Interviewer: The target is a plasmid stabilization protein from Campylobacterota: MEQSVRFDLEFDVIVQFIAKDSPLRALKFFDEVIDKIENIPNNPYAYRKKENAIDKNVRELIYKGYTIPFEIDNKKQKIIILGIFNQNLWE

The starting nanobody, numbered sequentially along its chain, is: DVQLVESGGGLVHPGGSLRLSCAASGRNIRILYEGWFRQAPGKDREFVAAIINSLERTYYADSVQGRFTISRDNDKNSVYLQMNSLKPEDTAVYYCAARGKDPDNPGTGRLDYWGRGTQVTVSS

Here is the predicted structure of the unmutated complex.
């Protein structure tokens, strides 16, 4: 499993946003997201396909209102975490 | 298993500085974040500072923001807490803590490790 630069940057922004209110809640959120993405390889095809995806091998994990798109790279036999965002949250 | 050992505590006058160290040893696990907590007599243990290793981000309790700095030395597998402008209310036992995952046991999720603590006393 691999985390993209885009995911790391987007994740950092969200964690910092939560930490302004509560550093402990930010650490818990970080921990929970890591748990969720690390479970993806156990059954990656159980996750729903991203509608309007340009790449047919892209699926998404939904957690606490966040969308985490990931790609199943069969050629390299790995999962690539593409990003994390909340469509209901405007900066 | 994993052991966390704090050092650097002691007695210091108000306005002084101390640097706490936390050395980790033992079995390798995947560390997600490390931090410092403190407990004064008769009070609950409270969060002081944390560092998320993968994001290289630090977080502080409001009461220590601007005075304390957490840092990590990956080569020494150690975490530090630089405490400046110390006040009597900073007097407490300071505990190093780490949160990690055992890659060989995916069903359990989280592992928490705590040191035994080091006393910091700020007094005239």
């Amino acid at each position: 499993m691999e985390q993209s630069v885009r995911f790391d940057l987007e994740f950092d922004v969200i964690v910092q946003f939560i930490a302004k209110d509560s550093p402990l809640r930010a650490l818990k959120f970080f921990d929970e997201v890591i748990d969720k993405i690390e479970n993806i390889p156990n059954n990656p095809y159980a996750y729903r396909k991203k509608e309007n995806a340009i790449d047919k091998n892209v699926r998404e994990l939904i957690y606490k209102g966040y969308t985490i798109p990931f790609e199943i790279d069969n050629k390299k036999q790995k999962i690539i975490i593409l990003g994390i965002f909340n469509q209901n949250l405007w900066e | 298993d994993v052991q966390l050992v704090e050092s650097g505590g002691g007695l210091v006058h108000p306005g002084g500085s101390l640097r706490l160290s936390c050395a980790a040893s033992g079995r390798n696990i995947r560390i997600l974040y490390e931090g410092w907590f403190r407990q004064a007599p008769g009070k609950d243990r409270e969060f002081v500072a944390a560092i998320i290793n993968s994001l290289e981000r630090t977080y502080y309790a409001d009461s220590v923001q601007g005075r304390f700095t957490i840092s990590r030395d990956n080569d020494k597998n150690s975490v530090y807490l630089q405490m400046n402008s110390l006040k009597p209310e900073d007097t407490a036992v300071y505990y190093c803590a780490a949160r990690g995952k055992d890659p060989d046991n995916p069903g359990t999720g989280r592992l928490d490790y705590w040191g035994r603590g080091t006393q910091v006393t700020v007094s005239s």

Designer: All structures and binding outcomes here are computed predictions, not measurements.

Interviewer: Does the binder replacement Y33→V favour complex formation?

Designer: It is predicted to disfavour it. In CDR1, Y33 rests against target L27 and D31. Valine may be too short to fill that space, but the variant has no reliable pose to check.

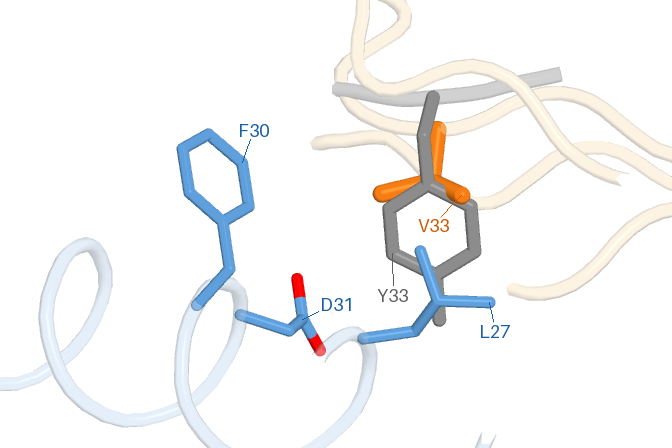
Y33→V, with the old side chain gray, the new one orange, and target L27, F30 and D31 blue. The close-ups each come from a single predicted structure, whose polar contacts are dashed; some don't hold up in repeat predictions, and the text doesn't count them.

Interviewer: What is the expected outcome of L55→F?

Designer: Likely improved binding, so it becomes the baseline. This CDR2 leucine touches target D12, V15 and F30. Phenylalanine keeps those and adds target F11, suggesting that the ring fills an aromatic patch more completely.

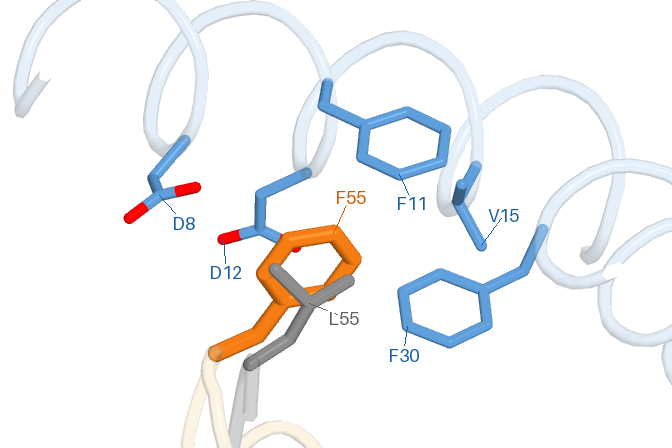
L55→F beside target F11, D12, V15 and F30.

Interviewer: Is R57→S/G100→A/K101→R worse than that baseline?

Designer: No, they are predicted to be comparable, and the baseline stays. In CDR2, serine trades arginine's salt bridge to target D12 for a hydrogen bond and loses target Q16. In CDR3, R101 adds a salt bridge to target E38, while position 100 makes no lasting contact either way.

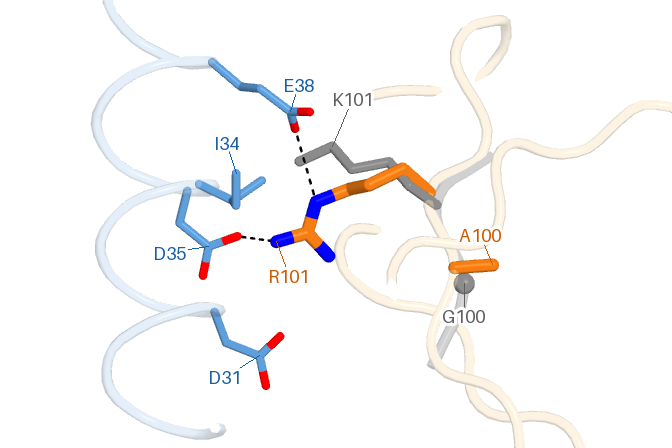
K101→R and G100→A with target D31, D35 and E38.

Interviewer: Is complex formation favoured by Y33→M/K101→R/R110→L?

Designer: It is disfavoured in the prediction. M33 keeps the hydrophobic contacts but loses the hydrogen bond to target D31, and CDR3's L110 loses the salt bridge to that same aspartate. R101 pairs with target E38 instead of D35. The lost polar bonds may matter, but no replacement is isolated.

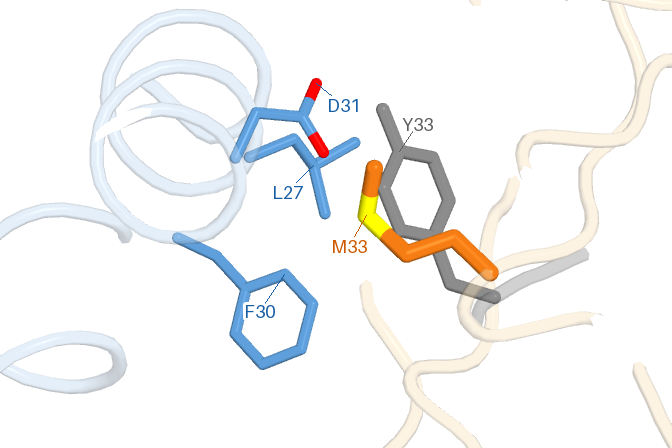
Y33→M beside target L27, F30 and D31.

Interviewer: What is expected from R57→Y?

Designer: Binding is likely much impaired. Tyrosine still touches target Q16, but the hydrogen bond to it and the salt bridge to target D12 disappear. Since the serine variant is tolerated, I suspect the ring's bulk or the absence of any polar bond to D12.

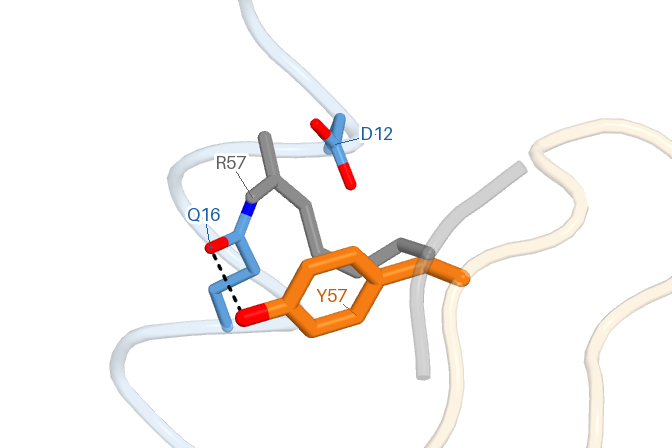
R57→Y beside target D12 and Q16.

Interviewer: Is the Y33→I variant worse at binding?

Designer: No, it is modelled as comparable, leaving the baseline unchanged. Isoleucine gives up target D31 but still lies against target L27 and F30. This suggests that hydrophobic contact matters more here than tyrosine's hydrogen bond.

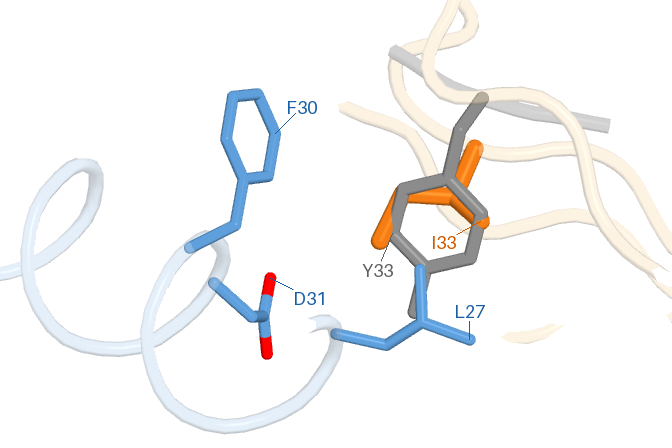
Y33→I beside target L27, F30 and D31.

Interviewer: Does F55→R favour or disfavour the complex?

Designer: The prediction is that it disfavours it. Arginine forms a salt bridge with target D8 but abandons target F11, D12, V15 and F30. The charge pair apparently cannot make up for uncovering that largely nonpolar patch.

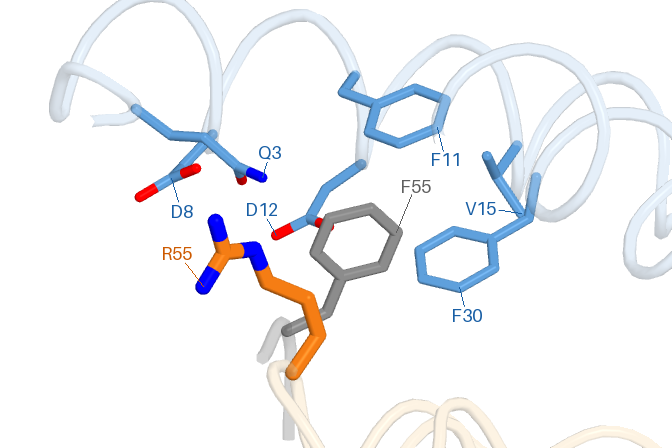
F55→R with target D8, F11, V15 and F30.

Interviewer: How should Y59→R compare with the baseline?

Designer: Binding is likely far weaker. This CDR2 tyrosine covers target V15, Q16 and A19, and arginine loses V15. Binder F55 also leaves that valine, and binder R57 loses its hydrogen bond to target Q16. A flexible, charged chain seems a poor substitute for the ring.

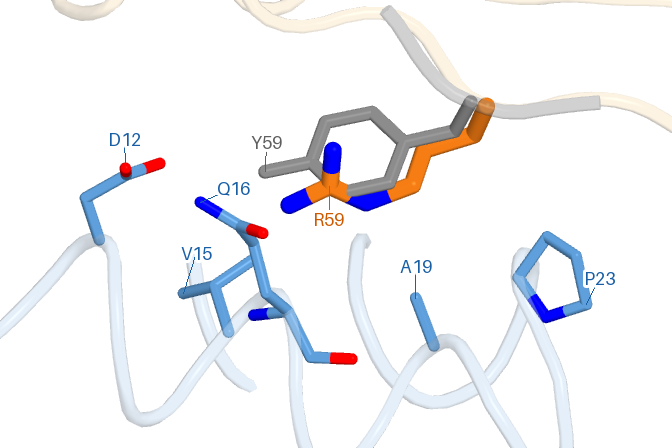
Y59→R beside target V15, Q16 and A19.

Interviewer: Is K101→R/R110→L/L111→F worse?

Designer: No, it is predicted to bind better, and all three CDR3 replacements carry forward. R101 keeps the salt bridge to target D35. Position 110 exchanges its bridge to target D31 for contact with target L24, L27 and K28, and F111 reaches L27, whereas the old leucine has no steady partner. Added hydrophobic contact plausibly helps, though the credit cannot be divided.

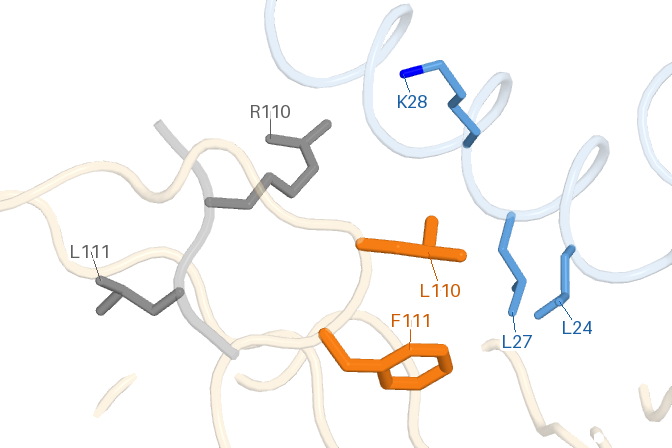
R110→L and L111→F near target L24, L27 and K28, with the old binder laid onto the new pose.

Interviewer: Does L32→F/Y59→R/R101→S favour complex formation?

Designer: It is predicted to disfavour it strongly, with no dependable pose. In the baseline, CDR1's L32 only grazes the target, Y59 meets target A19 and P23, and R101 pairs with target D35. Y59→R is a suspect, given its effect alone, but the others may contribute.

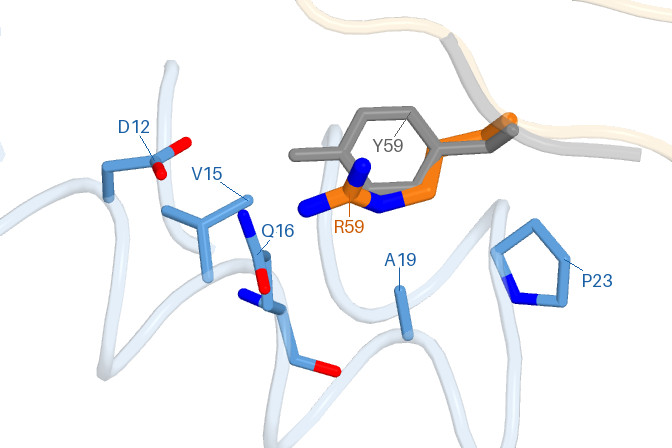
Y59→R with target V15, A19 and P23.

Interviewer: What is the expectation for Y33→P/R101→K/L110→I?

Designer: Likely much poorer binding. The replaced residues contact target L24, L27, K28, F30 and D35, and the variant cannot be placed with confidence. Proline restricts the backbone and could distort CDR1, but that is conjecture.

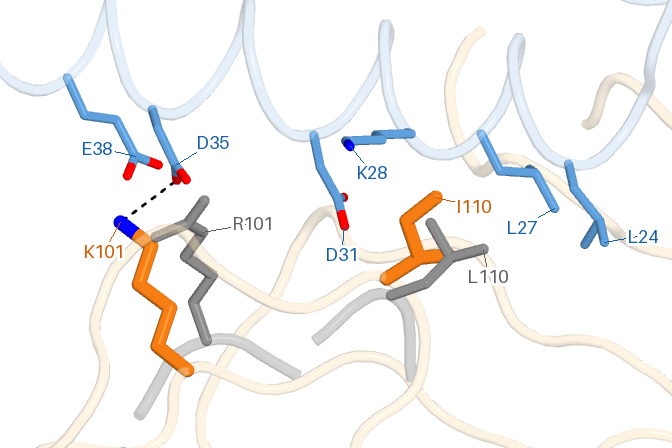
L110→I and R101→K with target L24, L27, K28 and D35.

Interviewer: Does Y33→M/F55→Y/L110→I bind worse than the baseline?

Designer: No, computed binding is similar, so the baseline stands. M33 retains target L27 and F30. Y55 gains a hydrogen bond to target D8 but loses V15, and I110 keeps only target K28. Gains and losses may cancel.

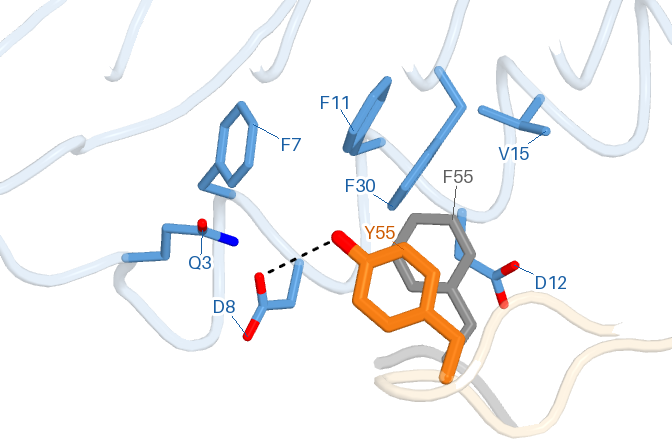
F55→Y beside target D8, F11, V15 and F30.

Interviewer: Is the complex favoured by S54→T/R57→Y/F111→I?

Designer: It is heavily disfavoured in the prediction. In the baseline, CDR2's S54 brushes target F30, R57 pairs with target D12, and F111 touches target L27. The new contacts are too uncertain to read, although the result agrees with R57→Y alone.

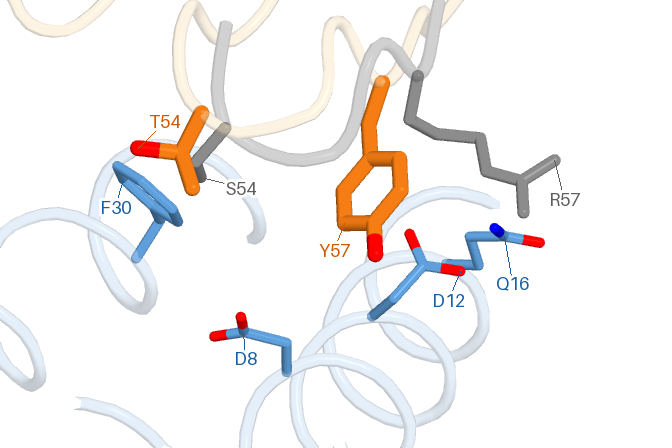
R57→Y and S54→T with target D12, Q16 and F30.

Interviewer: How is I52→P/Y59→F/F111→L expected to fare?

Designer: Binding is likely greatly impaired. CDR2's I52 normally sits against target L27 and F30, Y59 against target A19 and P23, and F111 against target L27. Proline might disrupt CDR2, but without a trustworthy pose, contacts cannot identify the cause.

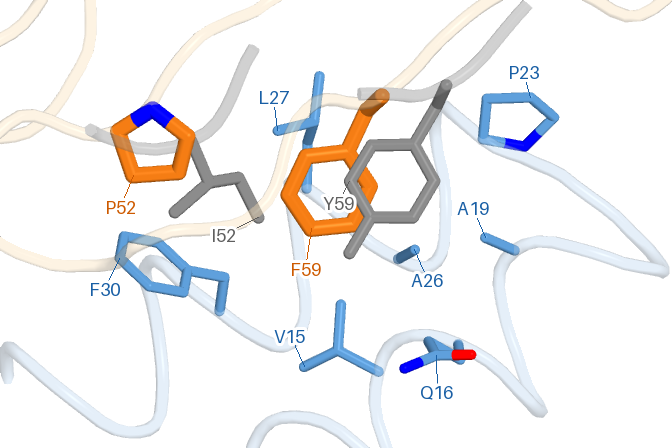
Y59→F and I52→P with target A19, P23, L27 and F30.

Interviewer: Is L32→T/Y33→I/R57→S worse?

Designer: No, it is predicted to be better and becomes the baseline. T32 only skims target F30, I33 retains target L27 and F30, and S57 replaces the salt bridge to target D12 with a hydrogen bond. Binder F47 and A50 gain contact with target L27, and Y59 with target V15, while F55 and L110 shed some contacts. Smaller side chains may let the surfaces settle differently, though none earns individual credit.

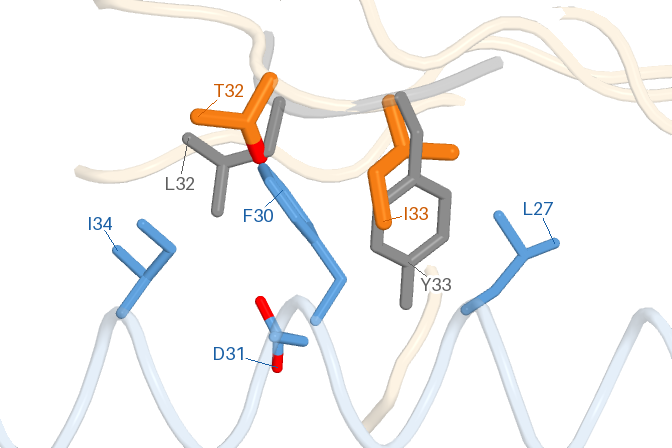
Y33→I and L32→T beside target L27, F30, D31 and I34.

Interviewer: Does T32→S/P106→S/D112→N favour or disfavour the complex?

Designer: Neither, as modelled, so it is not kept. Serine at 32 grazes target F30 just as threonine does, and CDR3 positions 106 and 112 have no steady target contact before or after.

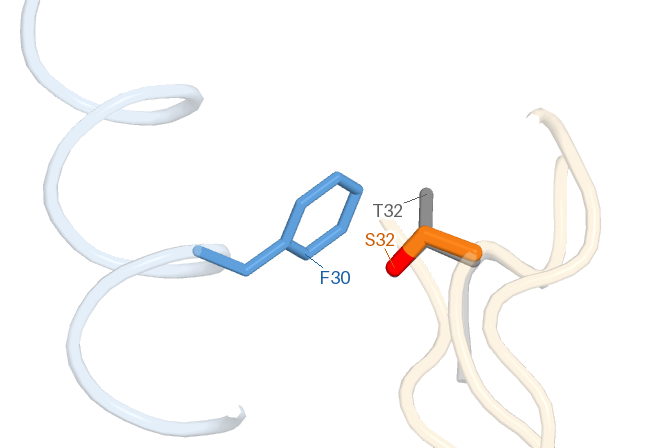
T32→S near target F30.

Interviewer: Which design is best overall?

Designer: The one carrying L32→T/Y33→I/L55→F/R57→S/K101→R/R110→L/L111→F, which has a confidently modelled interface and is predicted to bind far better than the start: DVQLVESGGGLVHPGGSLRLSCAASGRNIRITIEGWFRQAPGKDREFVAAIINSFESTYYADSVQGRFTISRDNDKNSVYLQMNSLKPEDTAVYYCAARGRDPDNPGTGLFDYWGRGTQVTVSS

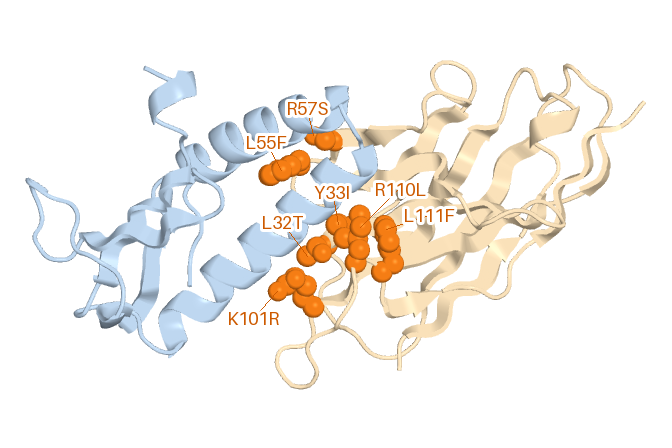
The final complex, with the target pale blue, the binder pale orange and side chains that differ from the start as orange spheres.

Interviewer: What does this target want from a binder?

Designer: The predictions favour hydrophobic cover over its helical face, with polar partners for the surrounding acidic residues. Binder I33 and I52 cover target L27 and F30, and binder F47, A50 and L110 also gather around L27. Position 55 suits an aromatic ring reaching target F11 and F30, and position 59 suits tyrosine against target V15 and A19.

For the acidic residues, binder R30, R99 and R101 supply salt bridges across target D31, D35 and E38. Position 57 does best with a side chain that bonds to target D12, as serine and arginine do.

The predictions argue against arginine at 55 or 59, tyrosine at 57 and valine at 33. Proline at 33 or 52 also looks risky, although each appears only alongside other replacements.